A glutamine on a helix of the bacterial growth inhibitor PemK sits amid the site studied here, with small and nonpolar side chains around it and a proline-bearing loop nearby. PemK is the target, and the binder is a 78-residue minibinder with two helices. All structures are computer models, and every outcome is predicted from them rather than measured.

Target sequence: MRRGDIVTVVIQGDYGKPRPALVIQSDLFSDHPSITILPITSDRRDGAPLFRLDVEPDAENGLRLPCQIMVDKAQTVRGEKIGDRIGRLTDDQMVAVNQALALWVGLG

Starting binder: NNSSSSENETEEEREERLRWIRAVIRLIRFNEIQIRMLKEELKRADGGLKREIKKAIRNHRRGIKYLLKLIEMILAMQ

That glutamine is the target's Q99. Each round applies replacements to the binder and compares the result with the best design so far.

## Round 1

Problem: In helix 2, R62 forms a salt bridge with target D92 and touches V95, while I33 makes no steady contact. What do I33R and R62I do?

Solution: The variant is a poorer predicted binder. I62 keeps only V95, and R33 stays off the target. Binder R58 takes over the salt bridge and N59 meets V95, apparently without making up the loss.

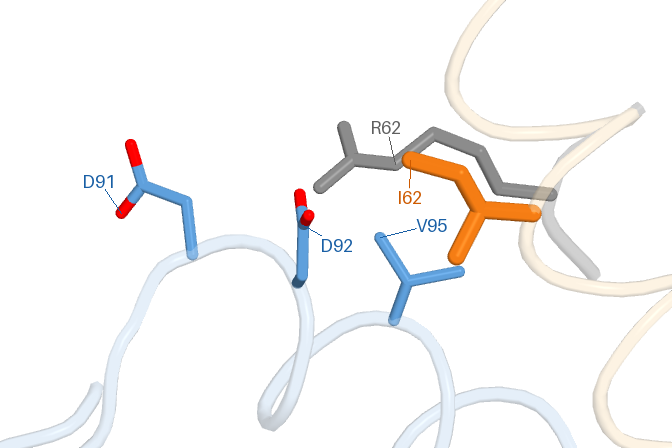
R62I beside D91, D92 and V95, with the old side chain gray, the new one orange and target residues blue. The close-ups each come from a single predicted structure, whose polar contacts are dashed; the description keeps to bonds found in a majority of the models.

## Round 2

Problem: W20, L70 and M77 cover the target loop, touching L50, P49/L50 and G47/P49 respectively. How do W20M, L70Y and M77L fare?

Solution: Expect a much weaker binder, with no reliable placement on the target. Reshaping so much of this nonpolar patch may spoil its fit.

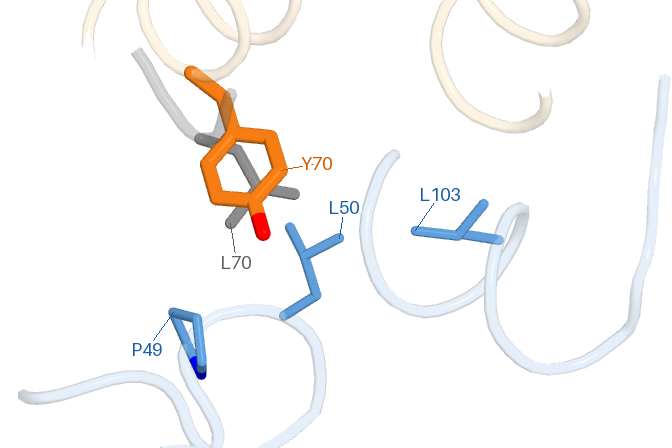
L70Y with target P49, L50 and L103.

## Round 3

Problem: F30 rests on target G108, A23 grazes L103, and M73 grazes P49. What follows from A23V, F30Y and M73F?

Solution: This is a far poorer predicted binder. V23 and Y30 keep the old contacts and F73 settles on P49, but binder I74 loses L50. The added bulk may disturb packing against the loop.

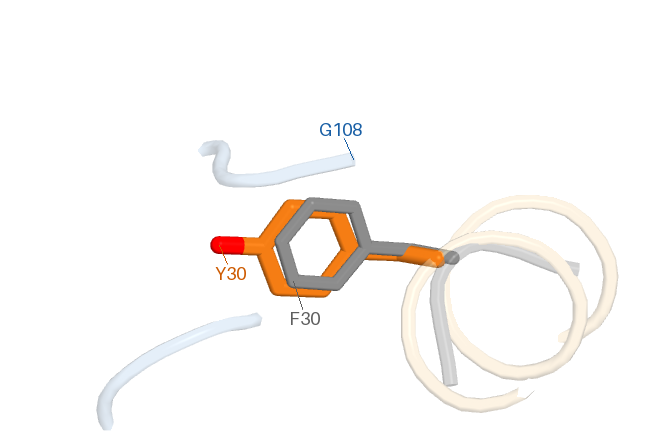
F30Y with target G108.

## Round 4

Problem: N31 hydrogen-bonds to target Q99, L67 lies against it, and G63 brushes V95 and Q99. What about N31I, G63A and L67A?

Solution: The design is expected to be much weaker, and its position is uncertain. Isoleucine cannot make the side-chain hydrogen bond and A67 offers less surface, so Q99 probably loses support.

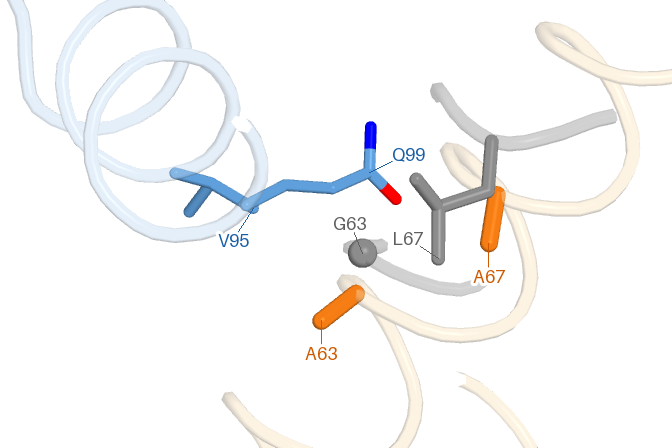
G63A and L67A with target V95 and Q99.

## Round 5

Problem: Binder E52 has no steady target contact, while R62 pairs with D92 and touches V95. What do E52A and R62V bring?

Solution: They give a far poorer predicted binder. V62 touches both target residues, R58 bridges to D92, N59 meets V95, and A52 stays clear. These contacts do not explain so large a drop.

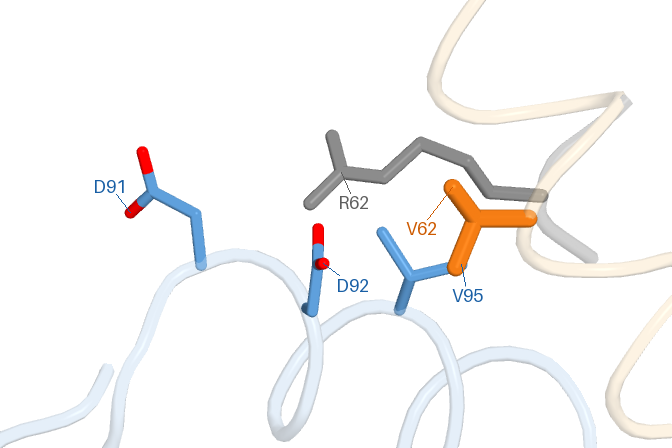
R62V with target D91, D92 and V95.

## Round 6

Problem: A23 skims target L103, L70 covers P49 and L50, and I74 touches L50. How do A23S, L70R and I74M compare?

Solution: A much weaker binder is expected. No dependable complex emerges, so the cause cannot be traced to any one replacement.

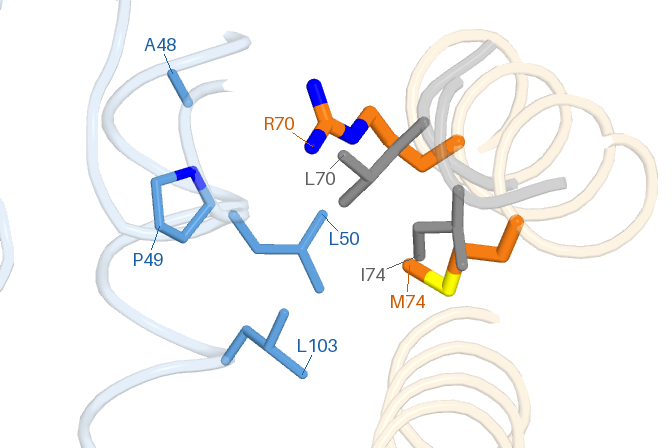
L70R and I74M with target P49, L50 and L103.

## Round 7

Problem: L27, in helix 1, spans target Q99, A102 and L103, and R62 reaches D92 and V95. What happens with L27V and R62Y?

Solution: The result is a poorer predicted binder. V27 loses Q99, probably because it is shorter, and Y62 touches D92 and V95 without a salt bridge. New contacts from binder R26 to G108 and N59 to V95 seem not to compensate.

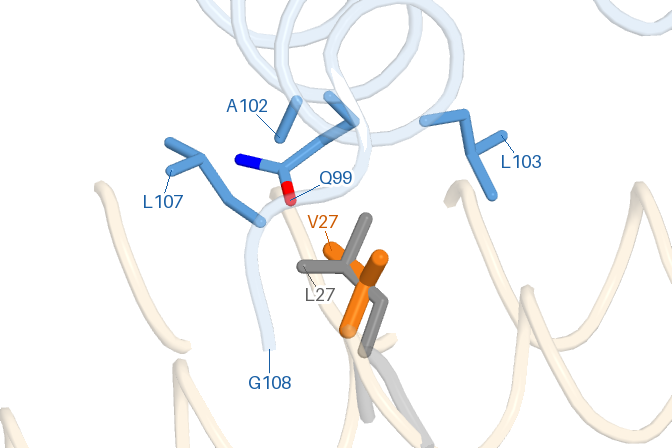
L27V with target Q99, A102 and L103.

## Round 8

Problem: E15 and L42 in helix 1 lack steady target contacts, whereas R62 engages D92 and V95. What do E15R, L42A and R62V do?

Solution: This variant is expected to be a weaker binder. The contacts change as in round 5, and R15 and A42 stay off the target. The drop is smaller this time, suggesting that positions outside the interface also matter.

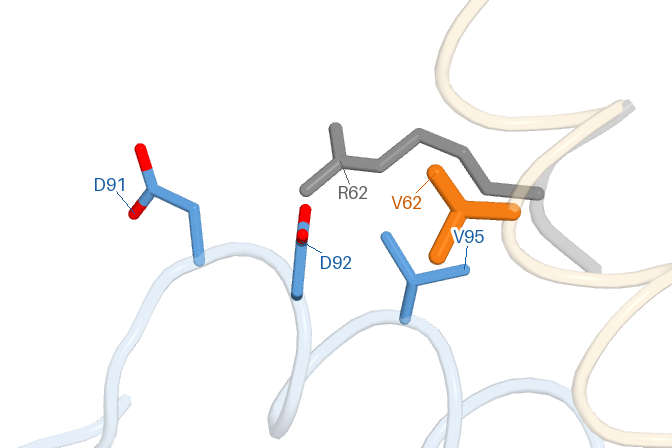
R62V with target D91, D92 and V95.

## Round 9

Problem: In helix 2, L67 leans on target Q99 and M73 only brushes P49. What comes of L67M and M73I?

Solution: The pair makes a far poorer predicted binder, with no trustworthy pose. Both swaps stay nonpolar, so side-chain shape may be the issue.

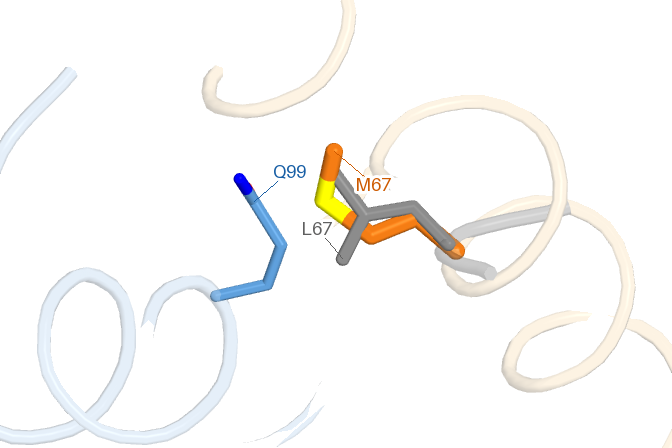
L67M with target Q99.

## Round 10

Problem: Y66 lies on target A96 and Q99, L70 on P49 and L50, and I74 on L50. How do Y66F, L70K and I74M perform?

Solution: Expect a much weaker binder, which the model cannot place with confidence. I74M also appears in round 6, making it a suspect, though it is never tested alone.

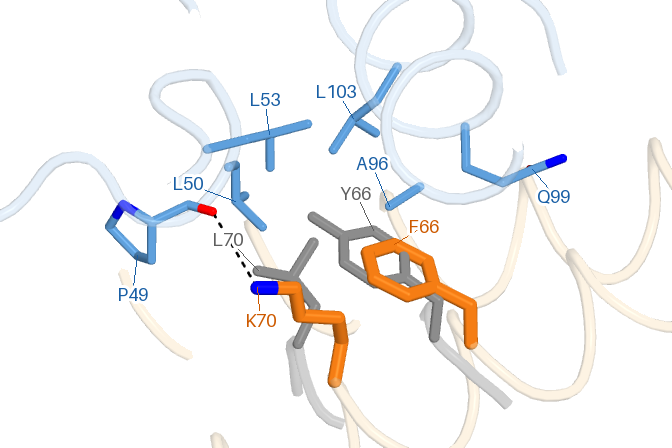
Y66F and L70K with target P49, L50, A96 and Q99.

## Round 11

Problem: Binder A23 lightly touches target L103, as G63 does V95 and Q99. What is the effect of A23M and G63L?

Solution: The design is a far poorer predicted binder and has no settled pose. These small residues may occupy spaces too tight for long side chains.

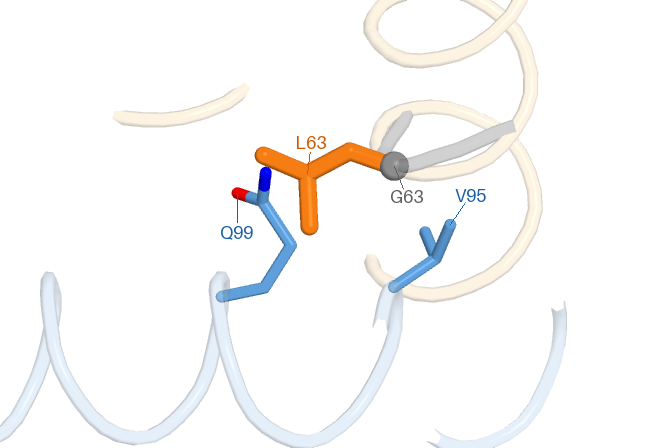
G63L, overlaid on the earlier design's pose, with target V95 and Q99.

## Round 12

Problem: In helix 1, F30 contacts target G108 and N31 hydrogen-bonds to Q99. What do F30I and N31T change?

Solution: A much weaker binder is expected, again without a reliable complex. The shorter, branched side chains may fail to reach their partners.

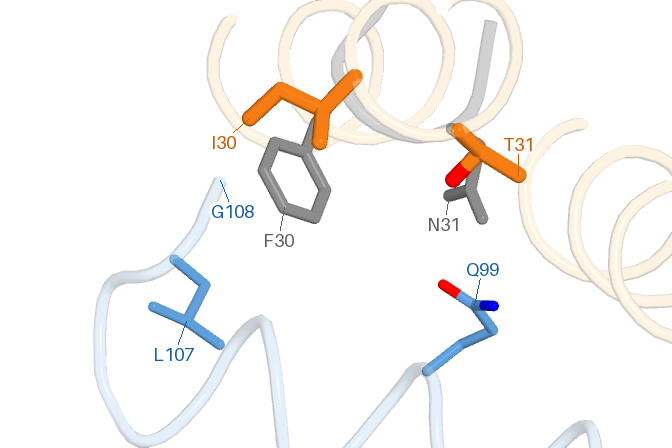
F30I and N31T with target Q99, L107 and G108.

## Round 13

Problem: L38 has no steady target contact, N59 grazes V95, and R62 meets D92 and V95. How do L38D, N59D and R62V fare?

Solution: This is a better predicted binder, and it becomes the best design so far. D59 rests on V95, V62 touches D92 and V95, and D38 stays off the target. R62V accompanies losses in rounds 5 and 8, so the aspartates probably contribute, although the contacts do not show how.

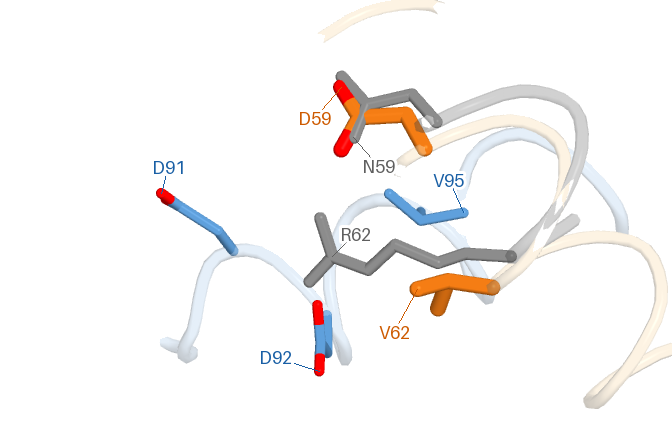
R62V and N59D with target D91, D92 and V95.

## Round 14

Problem: In the round 13 design, A23 skims target L103, D59 touches V95, and L67 touches Q99. What follows from A23L, D59N and L67M?

Solution: The variant is expected to be much weaker, and its placement is unclear. Enlarging A23 and introducing M67 both echo earlier losses, so this does not isolate the value of D59.

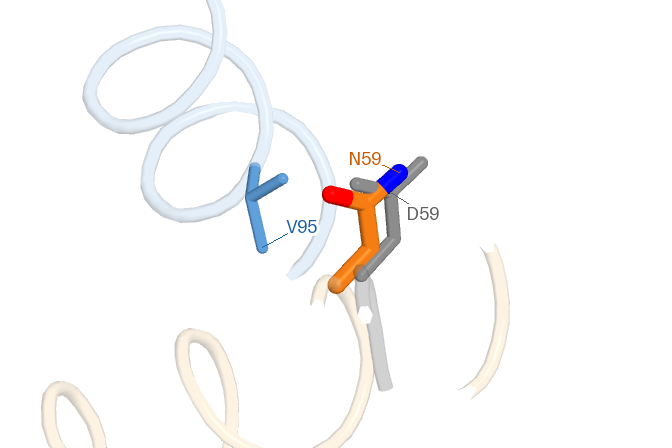
D59N with target V95.

## Round 15

Problem: F30 contacts target G108, L70 covers P49 and L50, and M77, just past helix 2, meets G47 and P49. What about F30Y, L70W and M77Y?

Solution: Together they make a far poorer predicted binder. Y30 and Y77 have no steady contacts, and W70 keeps only L50. The larger rings seem to fit these positions badly.

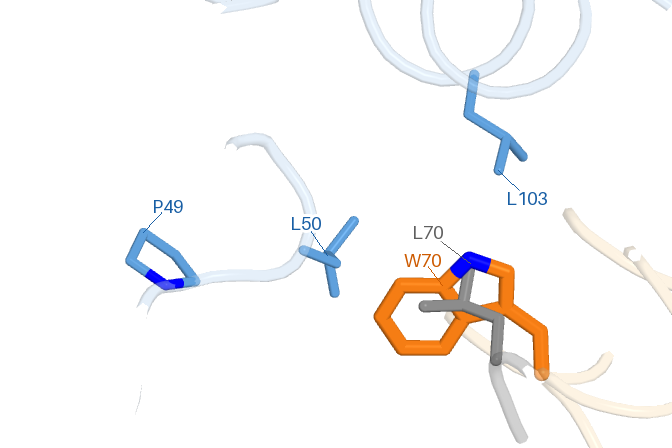
L70W with target P49, L50 and L103.

## Round 16

Problem: In helix 2, Y66 touches target A96 and Q99, and L70 touches P49 and L50. What do Y66W and L70R do?

Solution: The design is expected to be a stronger binder, and both replacements are kept. W66 retains A96 and Q99 and adds L53 and A100, while R70 still lies on P49 and L50. Binder W20 gains F51, and V24 gains L50. Tryptophan's broad ring plausibly fills more of the site, and arginine's long stem can pack as leucine does, but their effects are not separated.

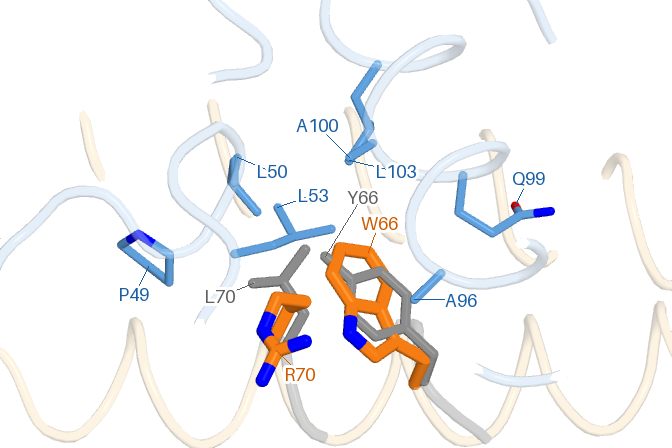
Y66W and L70R with target P49, L50, L53, A96, Q99 and A100.

## What the target wants

The best design overall comes from round 16 and carries L38D, N59D, R62V, Y66W and L70R. It is a far better predicted binder than the start, with a confidently modeled interface.

Final binder: NNSSSSENETEEEREERLRWIRAVIRLIRFNEIQIRMDKEELKRADGGLKREIKKAIRDHRVGIKWLLKRIEMILAMQ

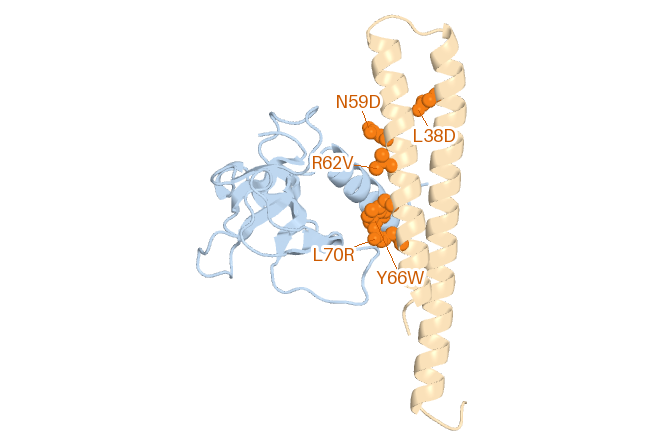
The whole final complex, with the target pale blue, the binder pale orange and side chains that differ from the start as orange spheres.

The predictions favor a mostly nonpolar face built around a hydrogen bond from binder N31 to target Q99. Leucines at binder positions 27 and 67 flank that glutamine, and a broad aromatic at 66 reaches target L53, A96 and A100. Binder W20, V24, M73, I74 and M77 supply nonpolar cover for the target's G47 to F51 loop, with V24 and L27 also meeting L103, and F30 resting on G108. Position 70 accommodates leucine or, alongside W66, arginine.

Near target V95, the favored design has valine at 62 and aspartate at 59, together with the more distant D38. It does without the original salt bridge, even though D59 sits near the like-charged D92.

The models argue against enlarging A23 or G63, shortening L27, replacing F30, N31, L67 or I74, and putting aromatic rings at 70, 73 or 77. These cautions are tentative, because every replacement is tested in combination with others.